User: A methionine sits on a helix of my target, the lactose/cellobiose-specific IIA subunit of a Bacillota PTS system, facing a 77-residue minibinder.

Target: MANVEQISQVAMQVITYAGLAKSSYLEALKYYRENDQTAYEQSMSNGDVSFSQAHEAHLQLLQQEMNTQEPQITMLMAHAEDQLMSAETIKTLIQEIILLIESRGK

Starting binder: SEEERKEAIKIHENFLNVNTQAAKNIVARGPKGNGGAIRELMSRLRSLKAAAEAVPGTPQEVFDQIDYDLKELEKLQ

Predicted complex (target, then binder):
Amino acid sequence: MANVEQISQVAMQVITYAGLAKSSYLEALKYYRENDQTAYEQSMSNGDVSFSQAHEAHLQLLQQEMNTQEPQITMLMAHAEDQLMSAETIKTLIQEIILLIESRGK
Amino acid sequence: SEEERKEAIKIHENFLNVNTQAAKNIVARGPKGNGGAIRELMSRLRSLKAAAEAVPGTPQEVFDQIDYDLKELEKLQ
Repeated sequence: MANVEQISQVAMQVITYAGLAKSSYLEALKYYRENDQTAYEQSMSNGDVSFSQAHEAHLQLLQQEMNTQEPQITMLMAHAEDQLMSAETIKTLIQEIILLIESRGK
Repeated sequence: SEEERKEAIKIHENFLNVNTQAAKNIVARGPKGNGGAIRELMSRLRSLKAAAEAVPGTPQEVFDQIDYDLKELEKLQ
């Protein structure tokens, strides 16, 4: 059961948790550069937790998605999806950056 | 308009509820490996506070909750 207010709330959850995931992943790269392997692993794990929360909200959004004609809601949903994709992209790039660093010996 | 003002307050309250729950989750997990998430959430809360200050009639409870959340997150830094 979904109405405009409920869809808006779920989209806000996607935006919030995707943002937290991105920040955790970016900070993990900082810890990696500082040679703090424990903090790196924890920051990546915390990013994954936040990403899972964003992903679960996104799945809820898809299950509750309806053909809404409300422009503000449509824009909010698009923004939420952009943030989720951005978080996934950032994680992938962080991992590739680390692989690149390791292949060159630092 | 009065209707736009009431809508803005409701939007701010909704974002606050989401951010408060995220803050509680971070506090429960502790600061290790959460520095980026803590800073991001504090930034969101500060932006929300500024937006709420611009809307006359925003309930004091909104500001009190934001300040409480910020204080709890600051303890983890």

How are the mutants judged?

Model: The structures, and the effect of every replacement, are inferred from computation rather than measured. Each binder mutant is compared with the parent sequence, meaning the best design so far.

User: Would F15Q be considered an affinity-maturing change?

Model: No, it is predicted to erode affinity. F15, on binder helix 1, rests against that methionine, target M12. With glutamine, no reliable complex emerges, perhaps because this sequence depends on the ring's nonpolar contact. F15 stays.

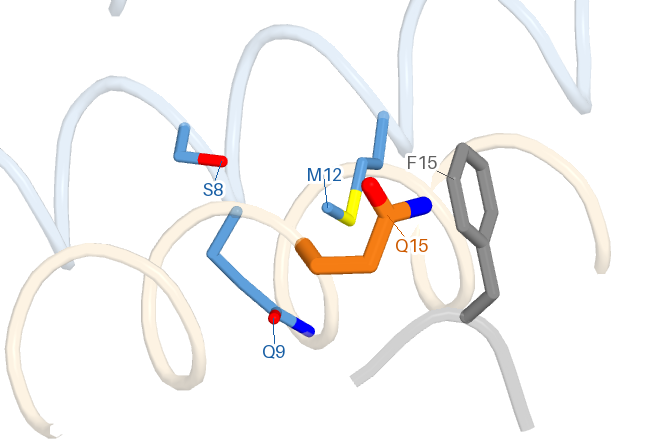
F15Q beside target S8, Q9 and M12, with the old side chain gray, the new one orange and target residues blue. In every panel, a dashed line is a polar contact in that particular model; a bond that most other predictions lack is treated as absent in the text.

User: Is N19D/G33Q a stronger binder, a weaker binder, or no change?

Model: A weaker binder, as modelled. Binder N19 grazes target T16, while the loop backbone at G33 hydrogen-bonds to target S43 and N46. The mutant's placement is uncertain. The loop may need glycine's flexibility, though the added charge could also matter.

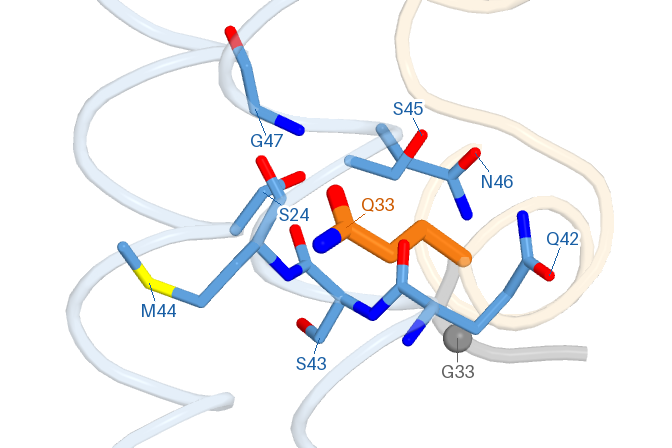
G33Q near target Q42, S43 and N46.

User: Is complex formation favored or disfavored by G36H/E40R?

Model: Disfavored, in the prediction. On binder helix 2, G36 makes a backbone hydrogen bond to target E27, and E40 lies against target L20 and S23, hydrogen-bonding to the serine. Both replacements add bulk and one reverses a charge, which may explain why no clear binding arrangement remains.

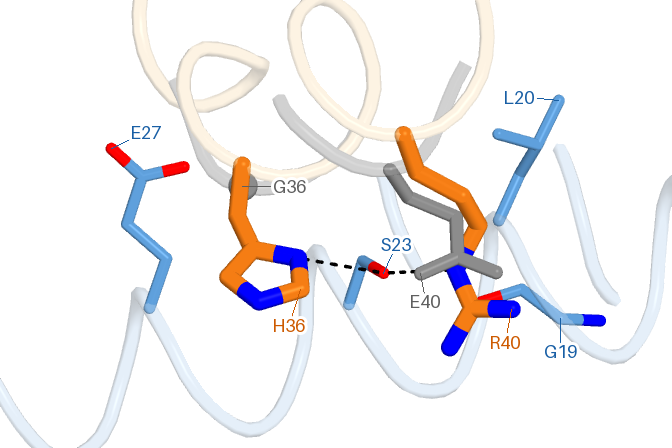
G36H/E40R with target L20, S23 and E27.

User: Is I11M/N14I a poorer binder than the parent sequence?

Model: No, it is predicted to bind far better. On binder helix 1, I11 only brushes target M12, whereas M11 settles against target S8. N14 contacts just M12, but I14 spans target E5, S8, Q9 and M12. Broader nonpolar packing plausibly helps, though neither replacement can be credited alone. Both enter the parent sequence.

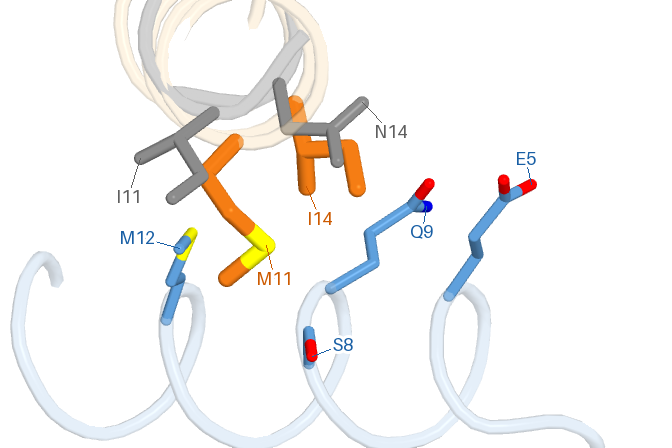
I11M/N14I with target E5, S8, Q9 and M12.

User: True or false: relative to the parent sequence, F15I/Q21V would favor binding.

Model: True, by prediction, and both are carried forward. Binder I15 keeps the contact with target M12, and V21, like the glutamine before it, hardly reaches target Y17. Binder M11 shifts from target S8 to M12. These small differences do not clearly explain the gain.

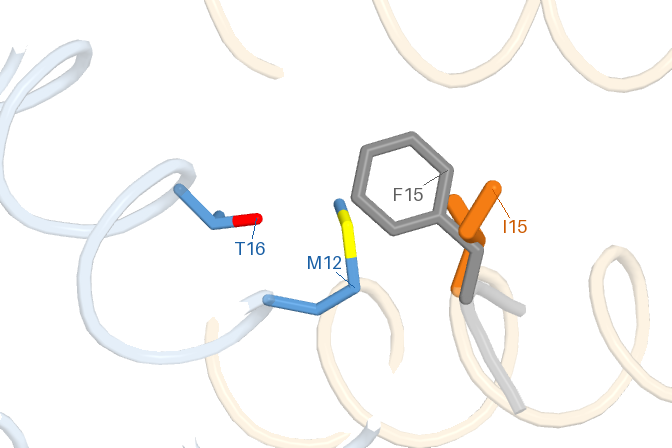
F15I beside target M12 and T16.

User: Is N34S/A37I an improvement over the parent sequence?

Model: No, it is a large predicted step backward. Binder N34 touches and hydrogen-bonds to target N46, and A37 sits against target L20. The mutant has no dependable fit. Serine may be too short for that bond, or branched isoleucine too large for alanine's space.

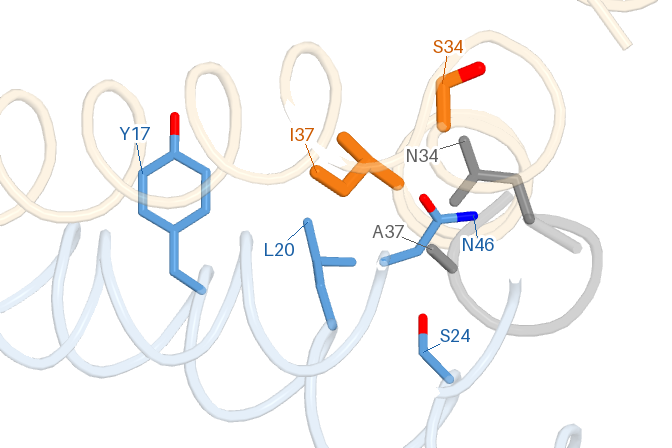
N34S/A37I with target L20, S24 and N46.

User: Would K32F count as maturing affinity?

Model: No, computed affinity falls sharply. Binder K32 hydrogen-bonds to target N46 through its backbone. Phenylalanine could in principle do the same, so that contact does not explain why the mutant lacks a convincing bound structure. An aromatic ring may suit these polar surroundings poorly.

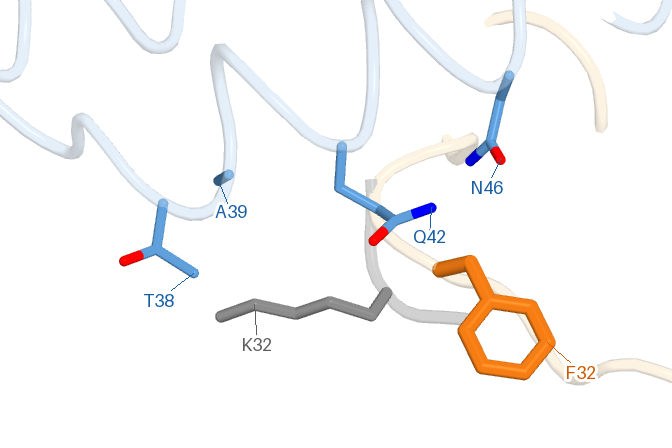
K32F near target T38, A39, Q42 and N46.

User: Where does G33K belong: stronger binder, weaker binder, or no change?

Model: A much weaker binder is expected. The backbone of binder G33 bonds to target S43 and N46, and with lysine the binder cannot be placed reliably. Such a close approach probably leaves little room for a side chain, consistent with the earlier mutant containing G33Q.

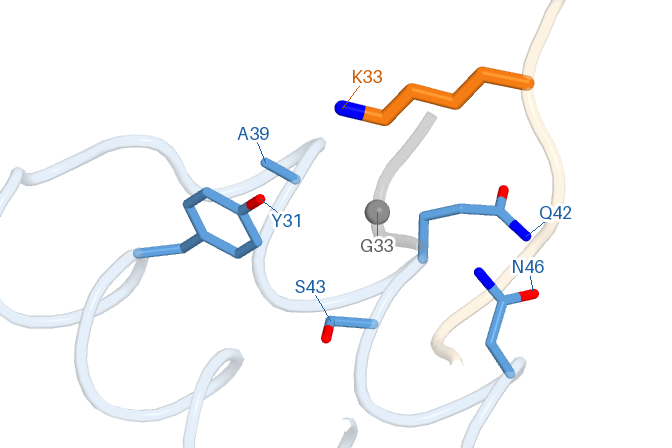
G33K among target Y31, S43 and N46.

User: Does R44V favor or disfavor complex formation?

Model: It strongly disfavors the modelled complex. In the parent sequence, R44 on helix 2 only skims target I15, T16 and G19, and the valine mutant's position is unresolved. Such light contacts explain little, though arginine's reach, charge or greater helix preference might matter.

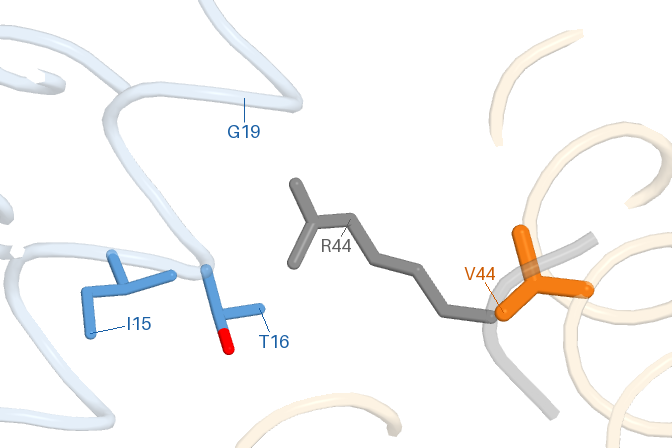
R44V opposite target I15, T16 and G19.

User: Does V18H/I26Y bind more poorly than the parent sequence?

Model: Yes, far more poorly, according to the prediction. Binder V18 nestles among target M12, Q13 and T16, while I26 lightly touches target L20. No trustworthy arrangement appears for the mutant. Either ring could crowd the interface, and histidine also brings polarity to a packed spot.

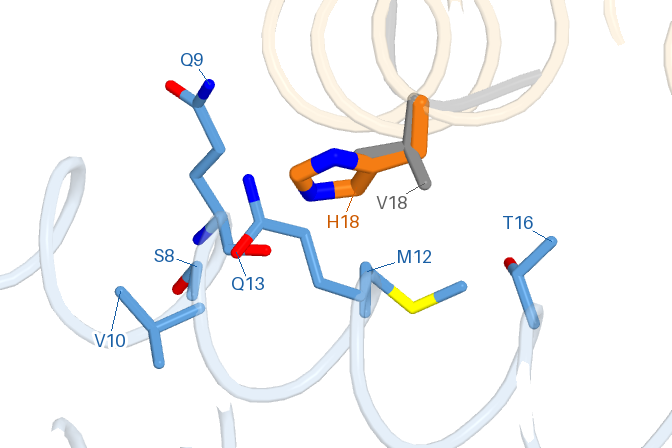
V18H with target M12, Q13 and T16.

User: True or false: K32R/E40R would favor binding.

Model: False; it is expected to disfavor binding heavily. The mutant's contacts are uncertain. Arginine retains the charge of binder K32, whose backbone bonds to target N46, but reverses that of E40 beside target L20 and S23. E40R appears in both this and an earlier losing pair, making it suspect without isolating it.

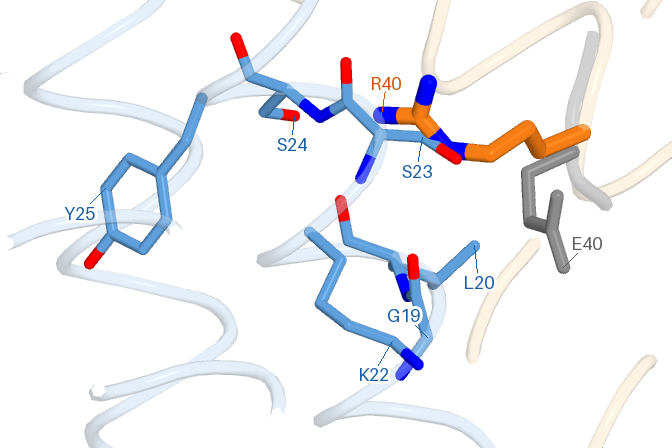
E40R near target G19, L20, K22 and S23.

User: Does V18L/L41I improve on the parent sequence?

Model: No, it is a major computed setback. Binder V18 fits against target M12, Q13 and T16, and L41 just reaches target L20. Both replacements stay hydrophobic, yet no credible complex results, suggesting that shape matters at one or both positions.

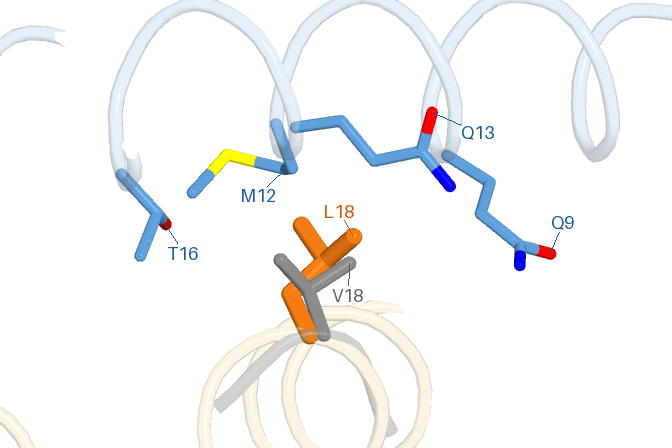
V18L beside target Q9, M12, Q13 and T16.

User: Is I15Q an affinity-maturing replacement?

Model: Yes, predicted affinity rises, and Q15 joins the parent sequence. Like isoleucine, glutamine lies against target M12, but its amide adds a hydrogen bond to target T16, a likely source of the gain. Glutamine here fares worse than phenylalanine in the starting binder, so context appears to matter. Perhaps binder M11 and I14 now supply enough packing to support it.

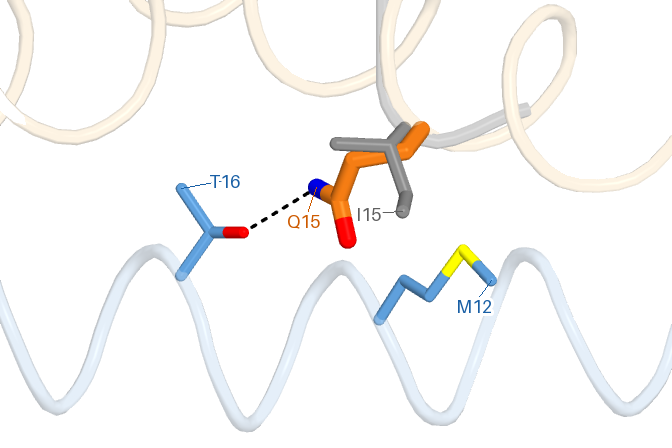
I15Q with target M12 and T16.

User: How would you sort V21Q/N34Q: stronger, weaker, or no change?

Model: Essentially no change in predicted binding, so the parent sequence stands. Binder position 21 remains at the fringe of target Y17. Binder Q34 still leans on target N46 but loses asparagine's hydrogen bond, which suggests that bond is dispensable, unless the replacements offset each other.

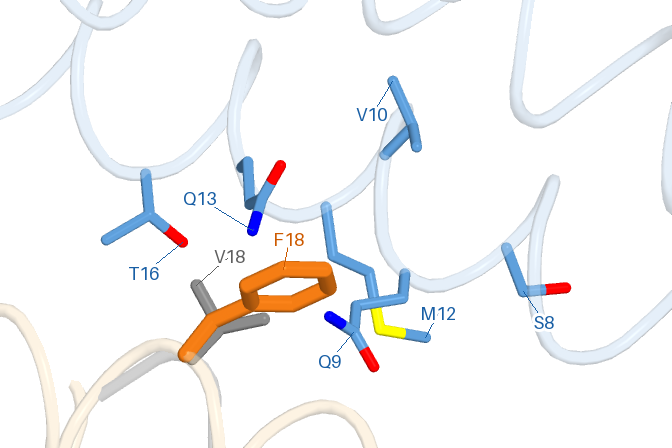
V18F with target M12, Q13 and T16.

User: How does V18F/E40Q fare?

Model: Much worse in predicted binding than the parent sequence. Binder V18 sits among target M12, Q13 and T16, and E40 touches target L20 and hydrogen-bonds to S23. The mutant finds no settled position. Phenylalanine may overfill valine's space, or losing glutamate's charge may hurt. In the series this mutant comes just before V21Q/N34Q, and both are compared with the same parent sequence.

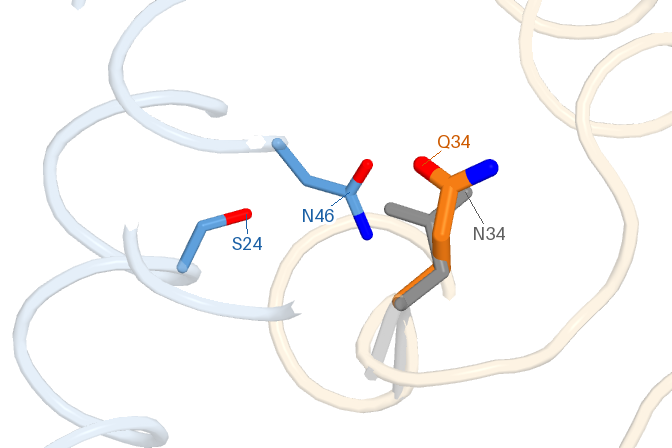
N34Q beside target S24 and N46.

User: Is M11E/R29K a poorer binder than the parent sequence?

Model: Yes, a far poorer one is predicted. Binder M11 contacts target S8, while R29 hydrogen-bonds to target N46 and rests on V49. The mutant's geometry is unclear. Glutamate puts charge at a packing position, and lysine lacks arginine's broad hydrogen-bonding group; either could be costly.

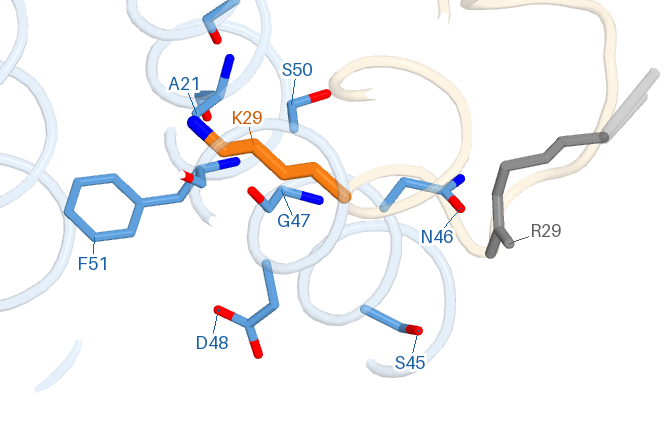
R29K near target Y17, S45 and N46.

User: True or false: Q15M/R39K would favor binding.

Model: False; modelled binding is much worse. Binder M15 still touches target M12 but cannot keep the hydrogen bond to T16, while K39 preserves the salt bridge to target E27. Elsewhere, binder N25 loses its bond to target Y17, and binder G35 gains a backbone bond to E27. The lost bonds may outweigh that gain.

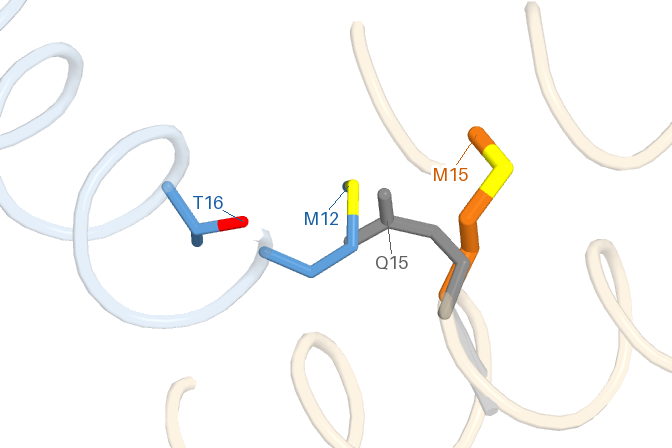
Q15M beside target M12 and T16.

User: Is I26A an improvement for binding?

Model: No, it is a long step backward in the prediction, with no well-defined complex. Binder I26 makes only glancing contact with target L20, too little to explain the loss. Its bulk may instead support the binder's own fold near the loop.

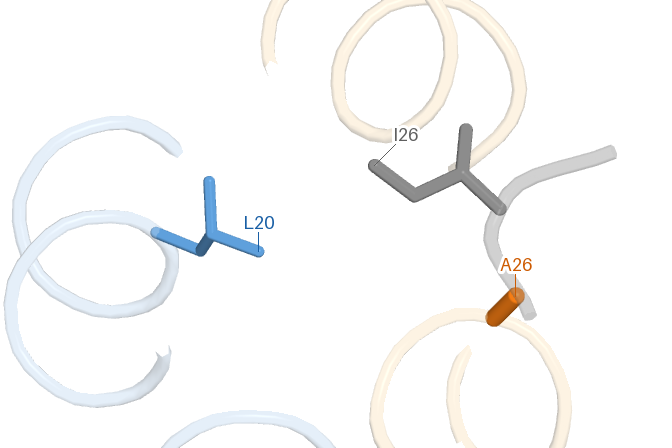
I26A next to target L20.

User: Would G35L/A37M mature affinity?

Model: No, expected affinity erodes severely. At the start of binder helix 2, G35 skirts target E27 and Y31, and A37 meets target L20. The mutant cannot be positioned with confidence, possibly because larger side chains hold the helix away from the target.

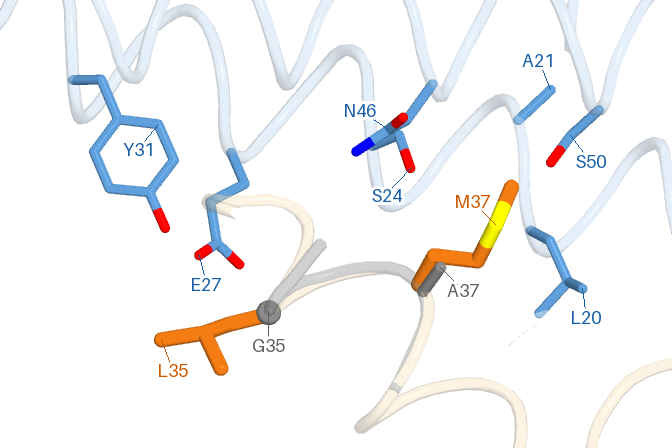
G35L/A37M with target L20, S24, E27 and Y31.

User: Which design ranks highest overall?

Model: The one carrying I11M/N14I/F15Q/Q21V relative to the start. It is predicted to bind far better than the starting binder, with a confidently modelled interface.

Its sequence: SEEERKEAIKMHEIQLNVNTVAAKNIVARGPKGNGGAIRELMSRLRSLKAAAEAVPGTPQEVFDQIDYDLKELEKLQ

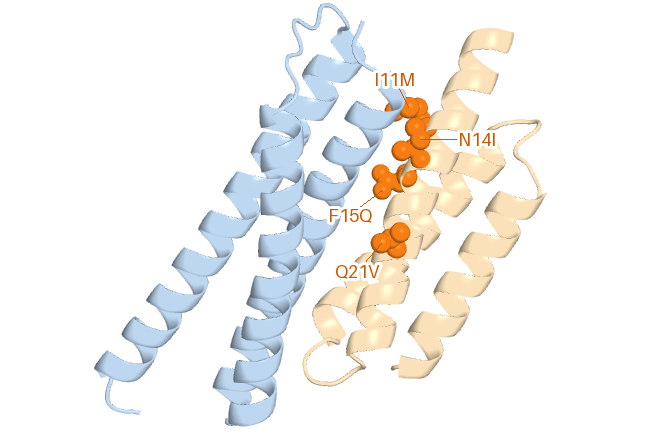
The whole complex, with the target pale blue, the binder pale orange and side chains that differ from the start as orange spheres.

User: What does this target want from a binder?

Model: The predictions favor nonpolar packing along target E5 to T16, from binder M11 and I14 as a pair and a compact valine at 18. With those present, they favor glutamine at binder 15, which touches target M12 while hydrogen-bonding to T16.

Further along, the favored design is mostly polar. Binder N25 bonds to target Y17, binder R29 and the loop backbone to target N46, and binder E40 to target S23. Binder K10 and R39 form salt bridges with target E5 and E27, respectively. Binder positions 21 and 34 seem to allow some variation.

The predictions also favor keeping binder I26, K32, G33 and R44, where single replacements cost heavily, even when direct contact is light. Less certainly, since the evidence comes from pairs, they argue against extra bulk at binder 18 and 35 to 37, and against removing the negative charge at 40.